Client: The site pairs greasy helix side chains with polar groups and a strand's backbone. How can one binder cover the first without leaving the others short of hydrogen bonds? The target is a DUF4286 family protein from Flavobacteriales.

Target: MAILSITFHTEEHKINDWNSFLEEELLEIIKNFSRKYIISEVESEMLSEGKNTNVLLFFDNQSDRIYFLENELPHISNKIFDKFSESVLIFNTFLNKIESNI

Starting nanobody, numbered sequentially rather than by an antibody scheme: QVQLVESGGGLVQAGGSLRLSCAASRRSSSLIAMAWFRQAPGKEREFVAKIESTGDTATYGDSVKGRFTISRDKGKNTVYLQMDSLKPEDTAVYYCAALAEERRGYIGRYEHYWGQGTQVTVSS

Structure prediction before any mutation:
């Protein structure tokens, strides 16, 4: 099982707008991929301004993850660019499952 | 890195037209989109128009729909903003912007690149 971890870092002054975008647009987009997902708010002891939102997307294989990265994630990033420009930053990394009981 | 070079700003009377140009260079980035933003004195930066790198999909801000047209010269990584029916409220510094993916192995991020801006002044 291949996993894509996507983190959205939102500047402090845009947190309310980001929460609305997440609830009204992004969640619907993620649901329409018909994949298992976990959406989480990130907690951190190293306090800084802003908010981190994480999305884990689960894929049957690495090829499907690459396809998503190249063909679907850019559309999400375009929507965010239009509304937030630099106020929301997007990071991603690859994870491969070792073990889970879920 | 993406470098952006803008041109075409100036002074124009209301009802007139201008065409802005932005040339992009690429080095180690995957270009996702190019866009125009504007900022008037004392106001936040406002989205104007965007064109995606894969295809001709264009998106416009509500205040410019029907008056502005974004286009791309695919061979030169150059985008244009044709501004017609200009109004005094279009007066601003216009910035070319690019969204690109920077990837180092299995870690990626979307980076924003900006030009220095070009002044557009619309007199009544």
């Amino acid at each position: 099982m291949a996993i894509l971890s996507i983190t959205f870092h939102t500047e402090e002054h845009k947190i309310n707008d980001w929460n609305s975008f997440l609830e009204e647009e992004l969640l619907e987009i993620i649901k329409n991929f018909s994949r298992k997902y976990i959406i989480s708010e990130v907690e951190s002891e190293m306090l800084s301004e802003g908010k981190n939102t994480n999305v884990l997307l689960f894929f049957d294989n690495q090829s499907d993850r690459i396809y998503f990265l190249e063909n679907e994630l850019p559309h999400i990033s375009n929507k965010i660019f239009d509304k937030f420009s630099e106020s929301v930053l997007i990071f991603n990394t690859f994870l491969n499952k070792i073990e889970s009981n879920i | 890195q993406v470098q952006l070079v803008e041109s075409g700003g100036g002074l124009v009377q209301a009802g007139g037209s201008l065409r802005l140009s932005c040339a992009a260079s690429r080095r180690s980035s995957s270009l996702i989109a190019m866009a125009w933003f504007r900022q008037a004195p004392g106001k936040e930066r406002e989205f104007v128009a965007k064109i995606e790198s894969t295809g001709d999909t264009a998106t416009y801000g509500d205040s410019v729909k029907g008056r502005f047209t974004i286009s791309r010269d695919k061979g030169k990584n150059t985008v244009y903003l044709q501004m017609d029916s200009l109004k005094p409220e279009d007066t601003a510094v216009y910035y070319c912007a690019a969204l690109a993916e920077e990837r180092r192995g299995y870690i990626g991020r979307y980076e924003h690149y900006w030009g220095q801006g070009t002044q557009v002044t619309v007199s009544s």

Consultant: It is a question of matching each patch. Every complex here is modelled, so structures and outcomes alike are predictions, not measurements. Each design makes its replacements in the template, the best binder so far, and is compared with it.

Client: The binder's Glu52, in CDR2, rests against the target's Asn78. Is binding worse after E52L?

Consultant: Yes, it is predicted to be worse, so the template stays. The model cannot place this binder reliably. Leucine may be too greasy a neighbor for asparagine's amide.

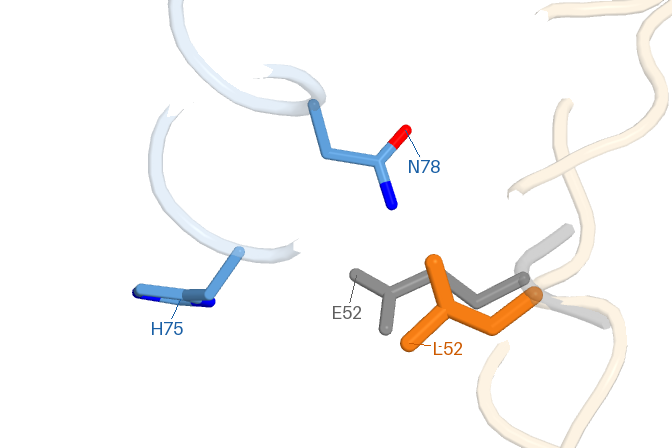
E52L near target His75 and Asn78, with the old side chain gray, the new one orange and target residues blue. Dashes in these pictures mark polar contacts in a single prediction; the text goes by what most predictions agree on, which may be fewer bonds.

Client: In CDR3, Leu99 touches target Ser77 and Phe81, while Gly108 pairs its backbone with target Asn92. Good or bad for binding: L99F with G108S?

Consultant: Bad, in the prediction. The binding position becomes uncertain, and neither replacement can be singled out.

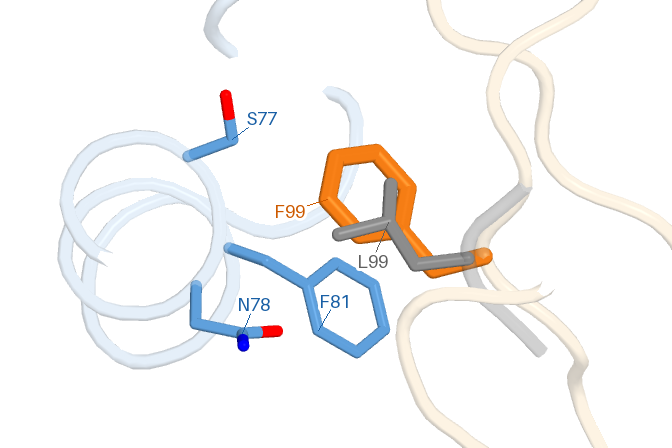
L99F with target Ser77, Asn78 and Phe81.

Client: Ile32 in CDR1 meets target Pro74, and Arg109 in CDR3 lies against target Phe91. With I32M and R109H, is binding tightened or loosened?

Consultant: Loosened, by the look of the model. Both reshape a packing side chain, but no dependable complex emerges to show which matters.

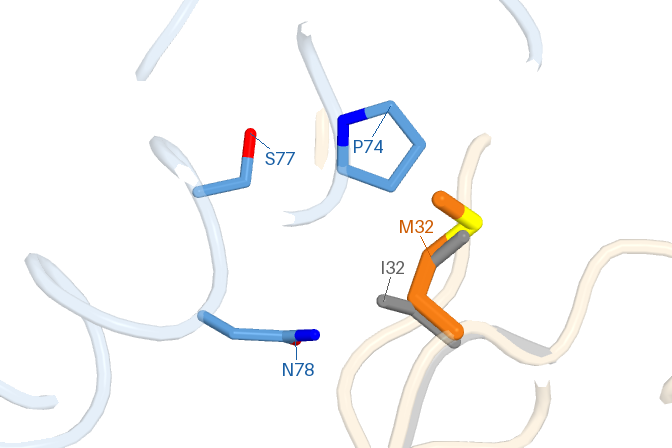
I32M with target Pro74, Ser77 and Asn78.

Client: Tyr106 in CDR3 leans on target Phe94, and its backbone hydrogen-bonds to that residue and target Thr93. What does Y106G do to affinity?

Consultant: It raises predicted affinity greatly, giving a new template. Gly106 keeps the backbone bond to Phe94, and the binder's Arg103 now packs against that ring. Removing tyrosine may make room for arginine and let the loop settle along the strand.

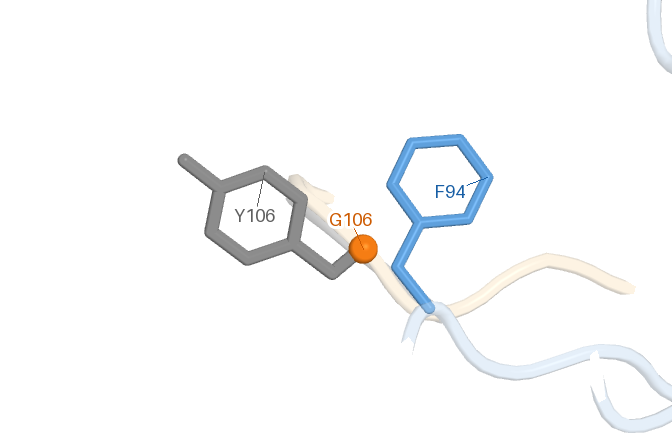
Y106G with target Phe94.

Client: Ala35 in CDR1 touches target Phe81, and Gly108 still pairs with target Asn92. Does A35G with G108N represent an improvement?

Consultant: No, a large predicted regression, with no trustworthy placement. Losing a methyl group beside Phe81 or giving up glycine's backbone freedom could each be responsible.

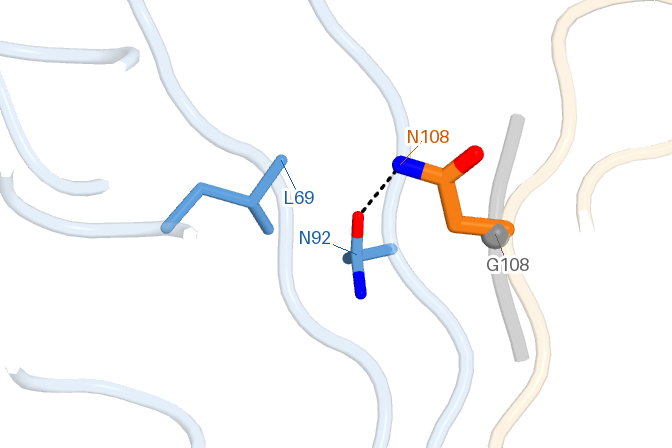
G108N with target Leu69 and Asn92.

Client: His112 in CDR3 contacts target Phe81, Ser85 and Glu86, and hydrogen-bonds to Ser85's backbone. Is the binder worse after H112F?

Consultant: No, it is predicted to bind better and becomes the template. Phe112 keeps all three neighbors without that hydrogen bond, suggesting that a nonpolar ring beside Phe81 is worth more. Elsewhere, the binder's Glu101 gains a hydrogen bond to target Asn92, while its Phe37 and Lys50 shed some contacts.

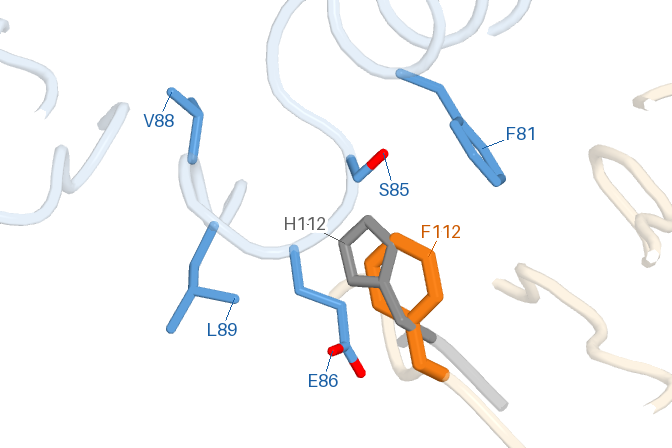
H112F with target Phe81, Ser85 and Glu86.

Client: Glu52 sits against target Asn78, and Gly108 along target Asn92. Good or bad: E52R with G108R?

Consultant: Very bad, as computed, and the binder's position is unresolved. Two long, positive side chains arrive together, one reversing a charge and one possibly crowding the strand, so the cause stays open.

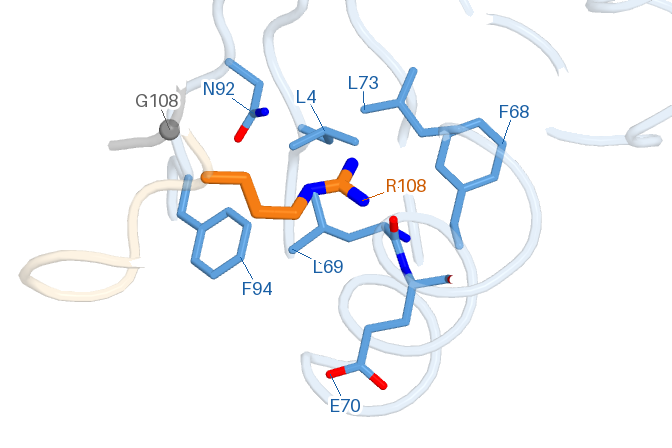
G108R laid onto the earlier design's pose, with target Leu69, Leu73, Asn92 and Phe94.

Client: In CDR3, Glu101 hydrogen-bonds to target Asn92. Tyr110 packs against target Leu73, Ser77 and Ile90, bonding to Ser77 and Ile90's backbone. Do E101Y and Y110F tighten or loosen binding?

Consultant: They tighten it in the model, and both enter the template. Tyr101 keeps the Asn92 bond and reaches target Leu69, while the binder's Arg103 loses its own Asn92 bond. Phe110 gives up only the Ser77 bond. Better coverage of nonpolar surface may explain the gain, though the credit cannot be divided.

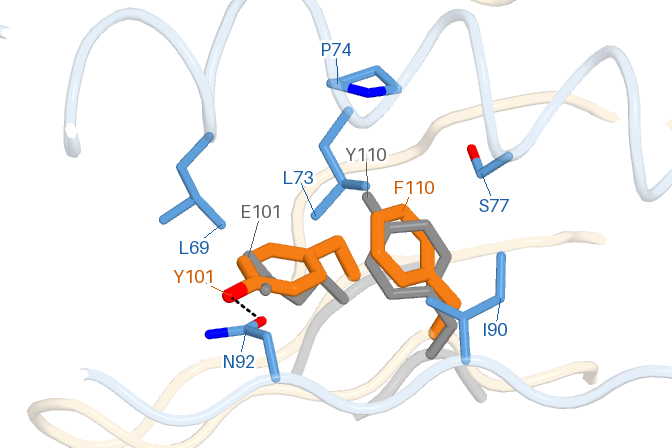
E101Y and Y110F with target Leu69, Leu73, Ser77, Ile90 and Asn92.

Client: Leu99 now touches just target Phe81. What does L99I do to affinity?

Consultant: It lowers predicted affinity sharply. Ile99 still meets Phe81, but the binder's Ala33 loses that ring, Arg103 leaves target Phe94, and Lys50 drops its bond to target Asn78's backbone. Branching so near the backbone may shift the loop.

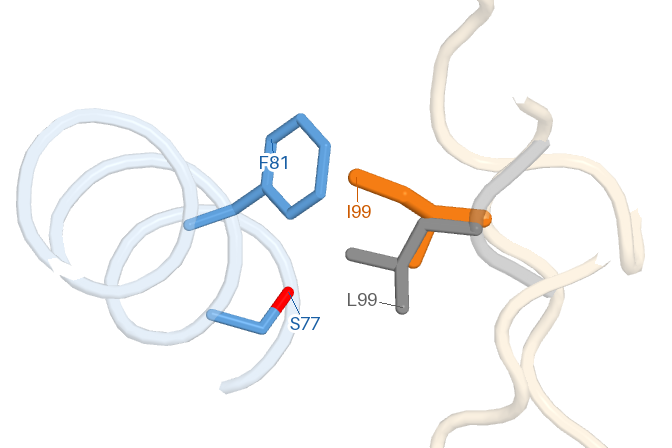
L99I with target Ser77 and Phe81.

Client: Glu52 still rests on target Asn78. Is E52G an improvement?

Consultant: No, a large computed regression. Gly52 makes no lasting contact, and the binder's Lys50 loses its bond to Asn78's backbone while packing against target Asp82. Glutamate may help position that lysine, which leucine could not do through charge either.

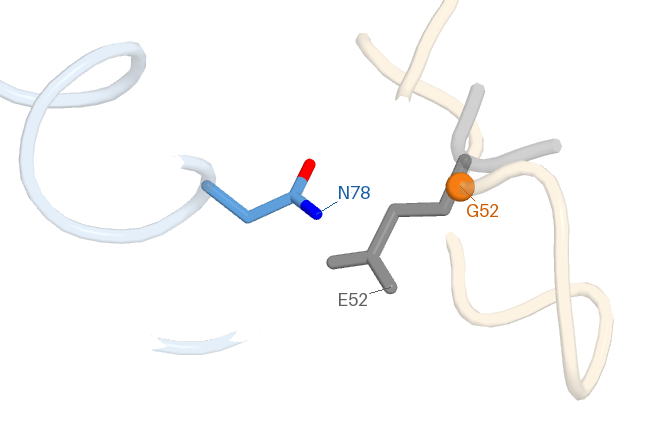
E52G with target Asn78.

Client: Ser30 in CDR1 has no persistent target contact, and Leu99 touches target Phe81. Is binding worse after S30T with L99Y?

Consultant: No, the prediction is better, and both are carried forward. Tyr99 spans target Ser77 and Phe81, although the binder's Ala33 loses Phe81. Thr30 stays out of contact, making tyrosine's reach the likelier cause, though unproven. The earlier phenylalanine came paired with G108S, so it cannot tell us whether the hydroxyl matters.

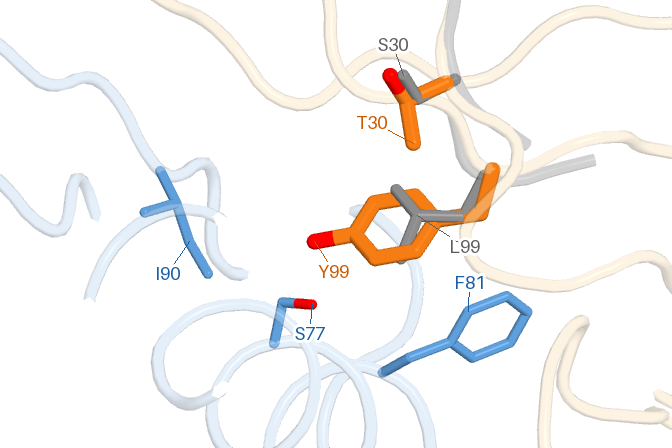
L99Y and S30T with target Ser77, Phe81 and Ile90.

Client: Tyr101 packs against target Leu69 and Asn92 and hydrogen-bonds to the latter. Good or bad: Y101W?

Consultant: Decidedly bad, in the model. Trp101 keeps Leu69 and the hydrogen bond but loses its packing on Asn92, and the binder's Arg103 leaves target Phe94. The wider ring may disturb the loop's fit.

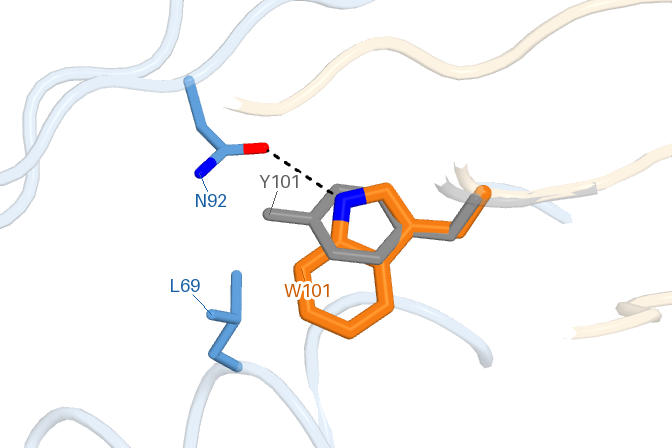
Y101W with target Leu69 and Asn92.

Client: Lys50 in CDR2 hydrogen-bonds to target Asn78, touches Phe81 and forms a salt bridge with Asp82. Arg103 covers target Leu69 and Phe94. With K50N and R103T, is binding tightened or loosened?

Consultant: Loosened, the prediction suggests. Asn50 hydrogen-bonds to Asn78 and Asp82 but cannot form a salt bridge, Thr103 falls out of contact, and the binder's Gly106 loses its Phe94 bond. New packing elsewhere apparently fails to compensate, and either shortened side chain could be the cause.

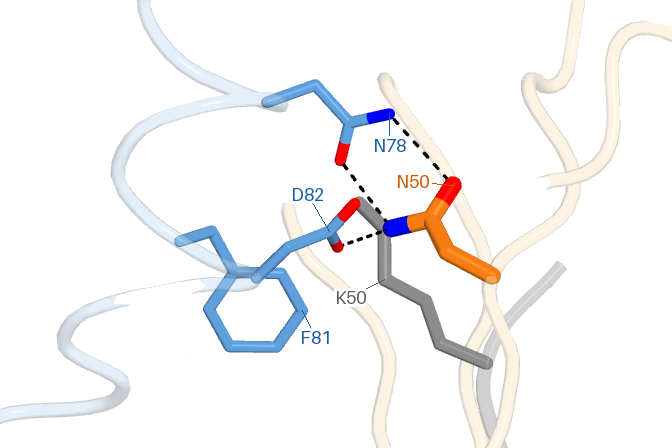
K50N with target Asn78, Phe81 and Asp82.

Client: Ile107 in CDR3 only grazes target Asn92. What does I107G do to affinity?

Consultant: Nothing meaningful; predicted affinity holds steady and the template is kept. Gly107 brushes target Asn92, Thr93 and Phe94, and the binder's Gly108 adds a backbone bond to Asn92. The isoleucine side chain seems to contribute little.

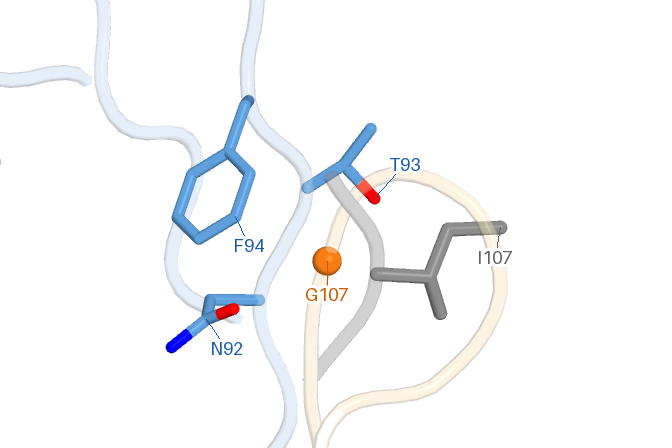
I107G with target Asn92, Thr93 and Phe94.

Client: Phe110 lies against target Leu73, Ser77 and Ile90, pairing with Ile90's backbone. Is F110W an improvement?

Consultant: No; modelled binding is neither better nor worse, so phenylalanine stays. Trp110 also reaches target Leu69, Phe91 and Asn92 and hydrogen-bonds to Ser77. There seems to be room for it, but the contacts do not explain why nothing is gained.

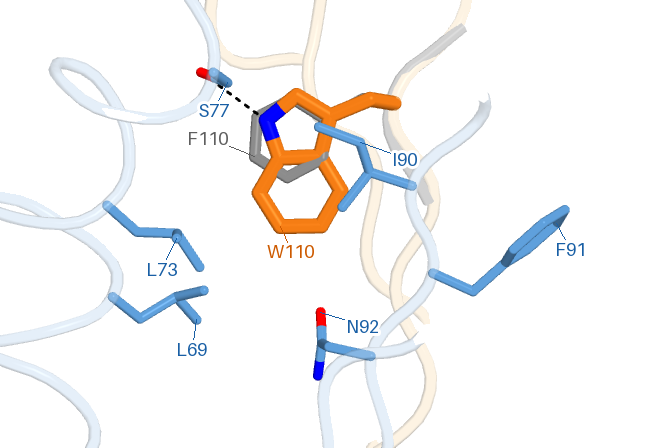
F110W with target Leu69, Leu73, Ser77, Ile90, Phe91 and Asn92.

Client: Tyr99 covers target Ser77 and Phe81. Is the binder worse after Y99Q?

Consultant: Yes, it is expected to bind worse. Gln99 hydrogen-bonds to Ser77 and still touches Phe81, which the binder's Ala33 regains. A flexible amide probably covers this patch less well than a flat ring.

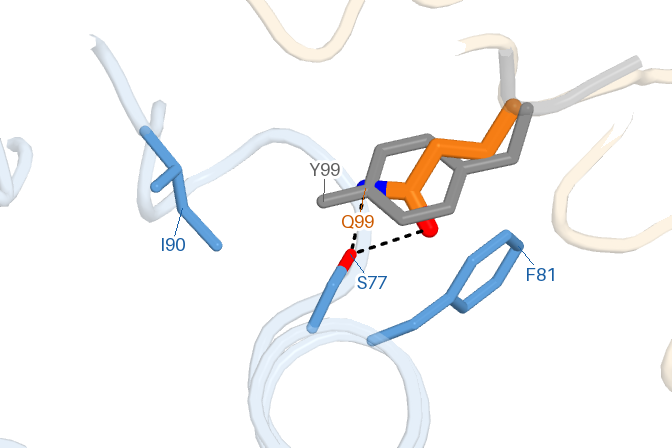
Y99Q with target Ser77, Phe81 and Ile90.

Client: Tyr99 has those same partners, and Phe110 meets target Leu73, Ser77 and Ile90. Good or bad: Y99Q with F110L?

Consultant: Very bad, by prediction, with no reliable complex. The drop exceeds that for Y99Q alone, suggesting that leucine underfills the space at 110, at least once the ring at 99 is gone.

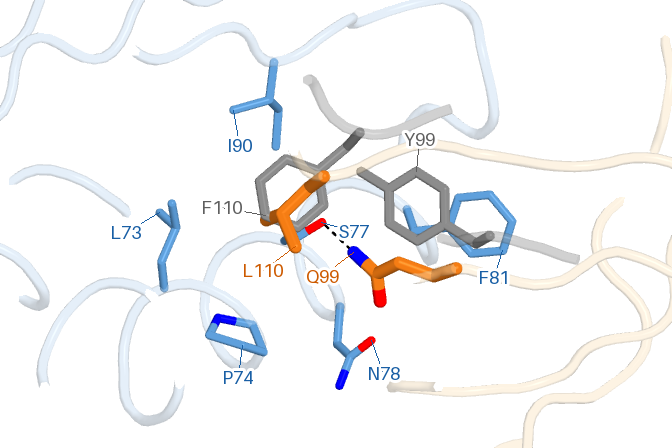
F110L and Y99Q with target Leu73, Ser77, Phe81 and Ile90.

Client: Tyr101 engages target Leu69 and Asn92, and Phe112 meets target Phe81, Ser85 and Glu86. Do Y101G and F112L tighten or loosen binding?

Consultant: They loosen it greatly in the model. Gly101 loses contact and Leu112 no longer reaches Ser85, although the binder's Arg103 regains its Asn92 bond. Lost ring packing is a plausible cause, at either position or both.

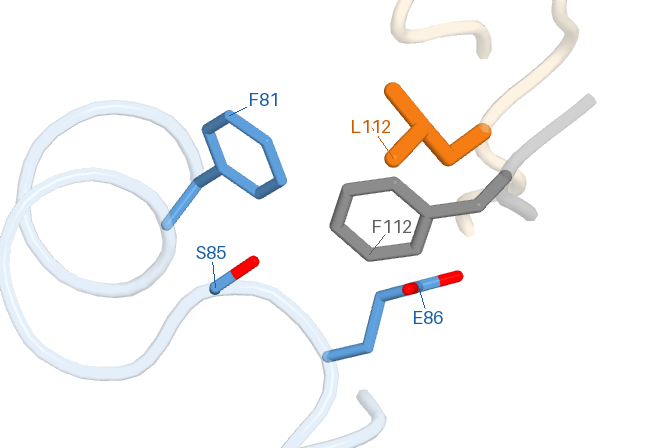
F112L with target Phe81, Ser85 and Glu86.

Client: Gly108 pairs backbone to backbone with target Asn92. What does G108Q do to affinity?

Consultant: It lowers predicted affinity. Gln108 keeps the pairing and adds packing against Asn92, but the binder's Arg103 and Gly106 lose their hold on target Phe94. A side chain here may push the loop off the strand, consistent with the paired serine, asparagine and arginine designs.

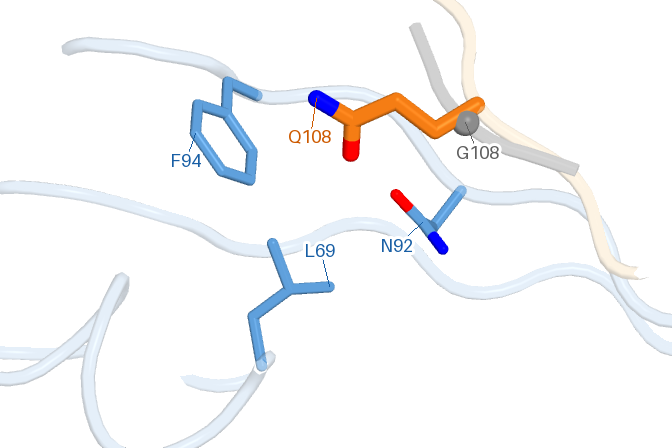
G108Q with target Leu69, Asn92 and Phe94.

Client: Which design is best overall?

Consultant: The one carrying S30T, L99Y, E101Y, Y106G, Y110F and H112F. It is predicted to bind far better than the start, with a confidently modelled interface.

Final sequence: QVQLVESGGGLVQAGGSLRLSCAASRRSSTLIAMAWFRQAPGKEREFVAKIESTGDTATYGDSVKGRFTISRDKGKNTVYLQMDSLKPEDTAVYYCAAYAYERRGGIGRFEFYWGQGTQVTVSS

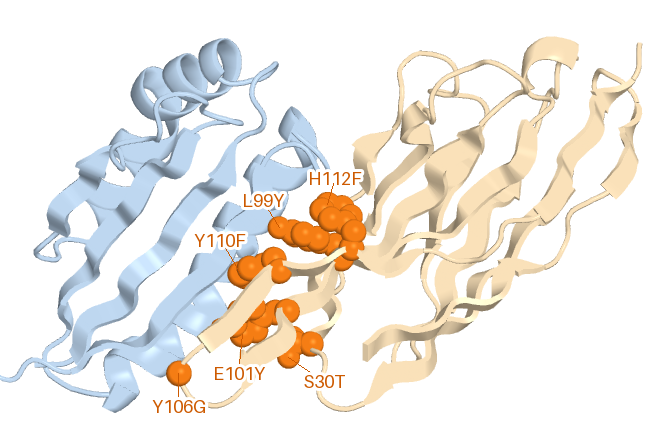
The whole final complex, target pale blue and binder pale orange, with side chains that differ from the start as orange spheres.

Client: What does this target want from a binder?

Consultant: The predictions favor aromatic rings over its helical surface: tyrosine at binder position 99 and phenylalanine at 112 against target Phe81, tyrosine at 101 against target Leu69, and phenylalanine or tryptophan at 110 against target Leu73 and Ile90.

Along the strand, they favor backbone pairing, with binder Gly106 and Gly108 opposite target Phe94 and Asn92, and room for binder Arg103 to cover Phe94. Around target Asn78 and Asp82, they favor keeping the binder's Glu52 and probably Lys50.

They argue against isoleucine or glutamine at binder position 99, tryptophan at 101, leucine or glycine at 52, and side chains at 108. An added contact is no guarantee of better predicted binding, especially when neighboring residues lose theirs.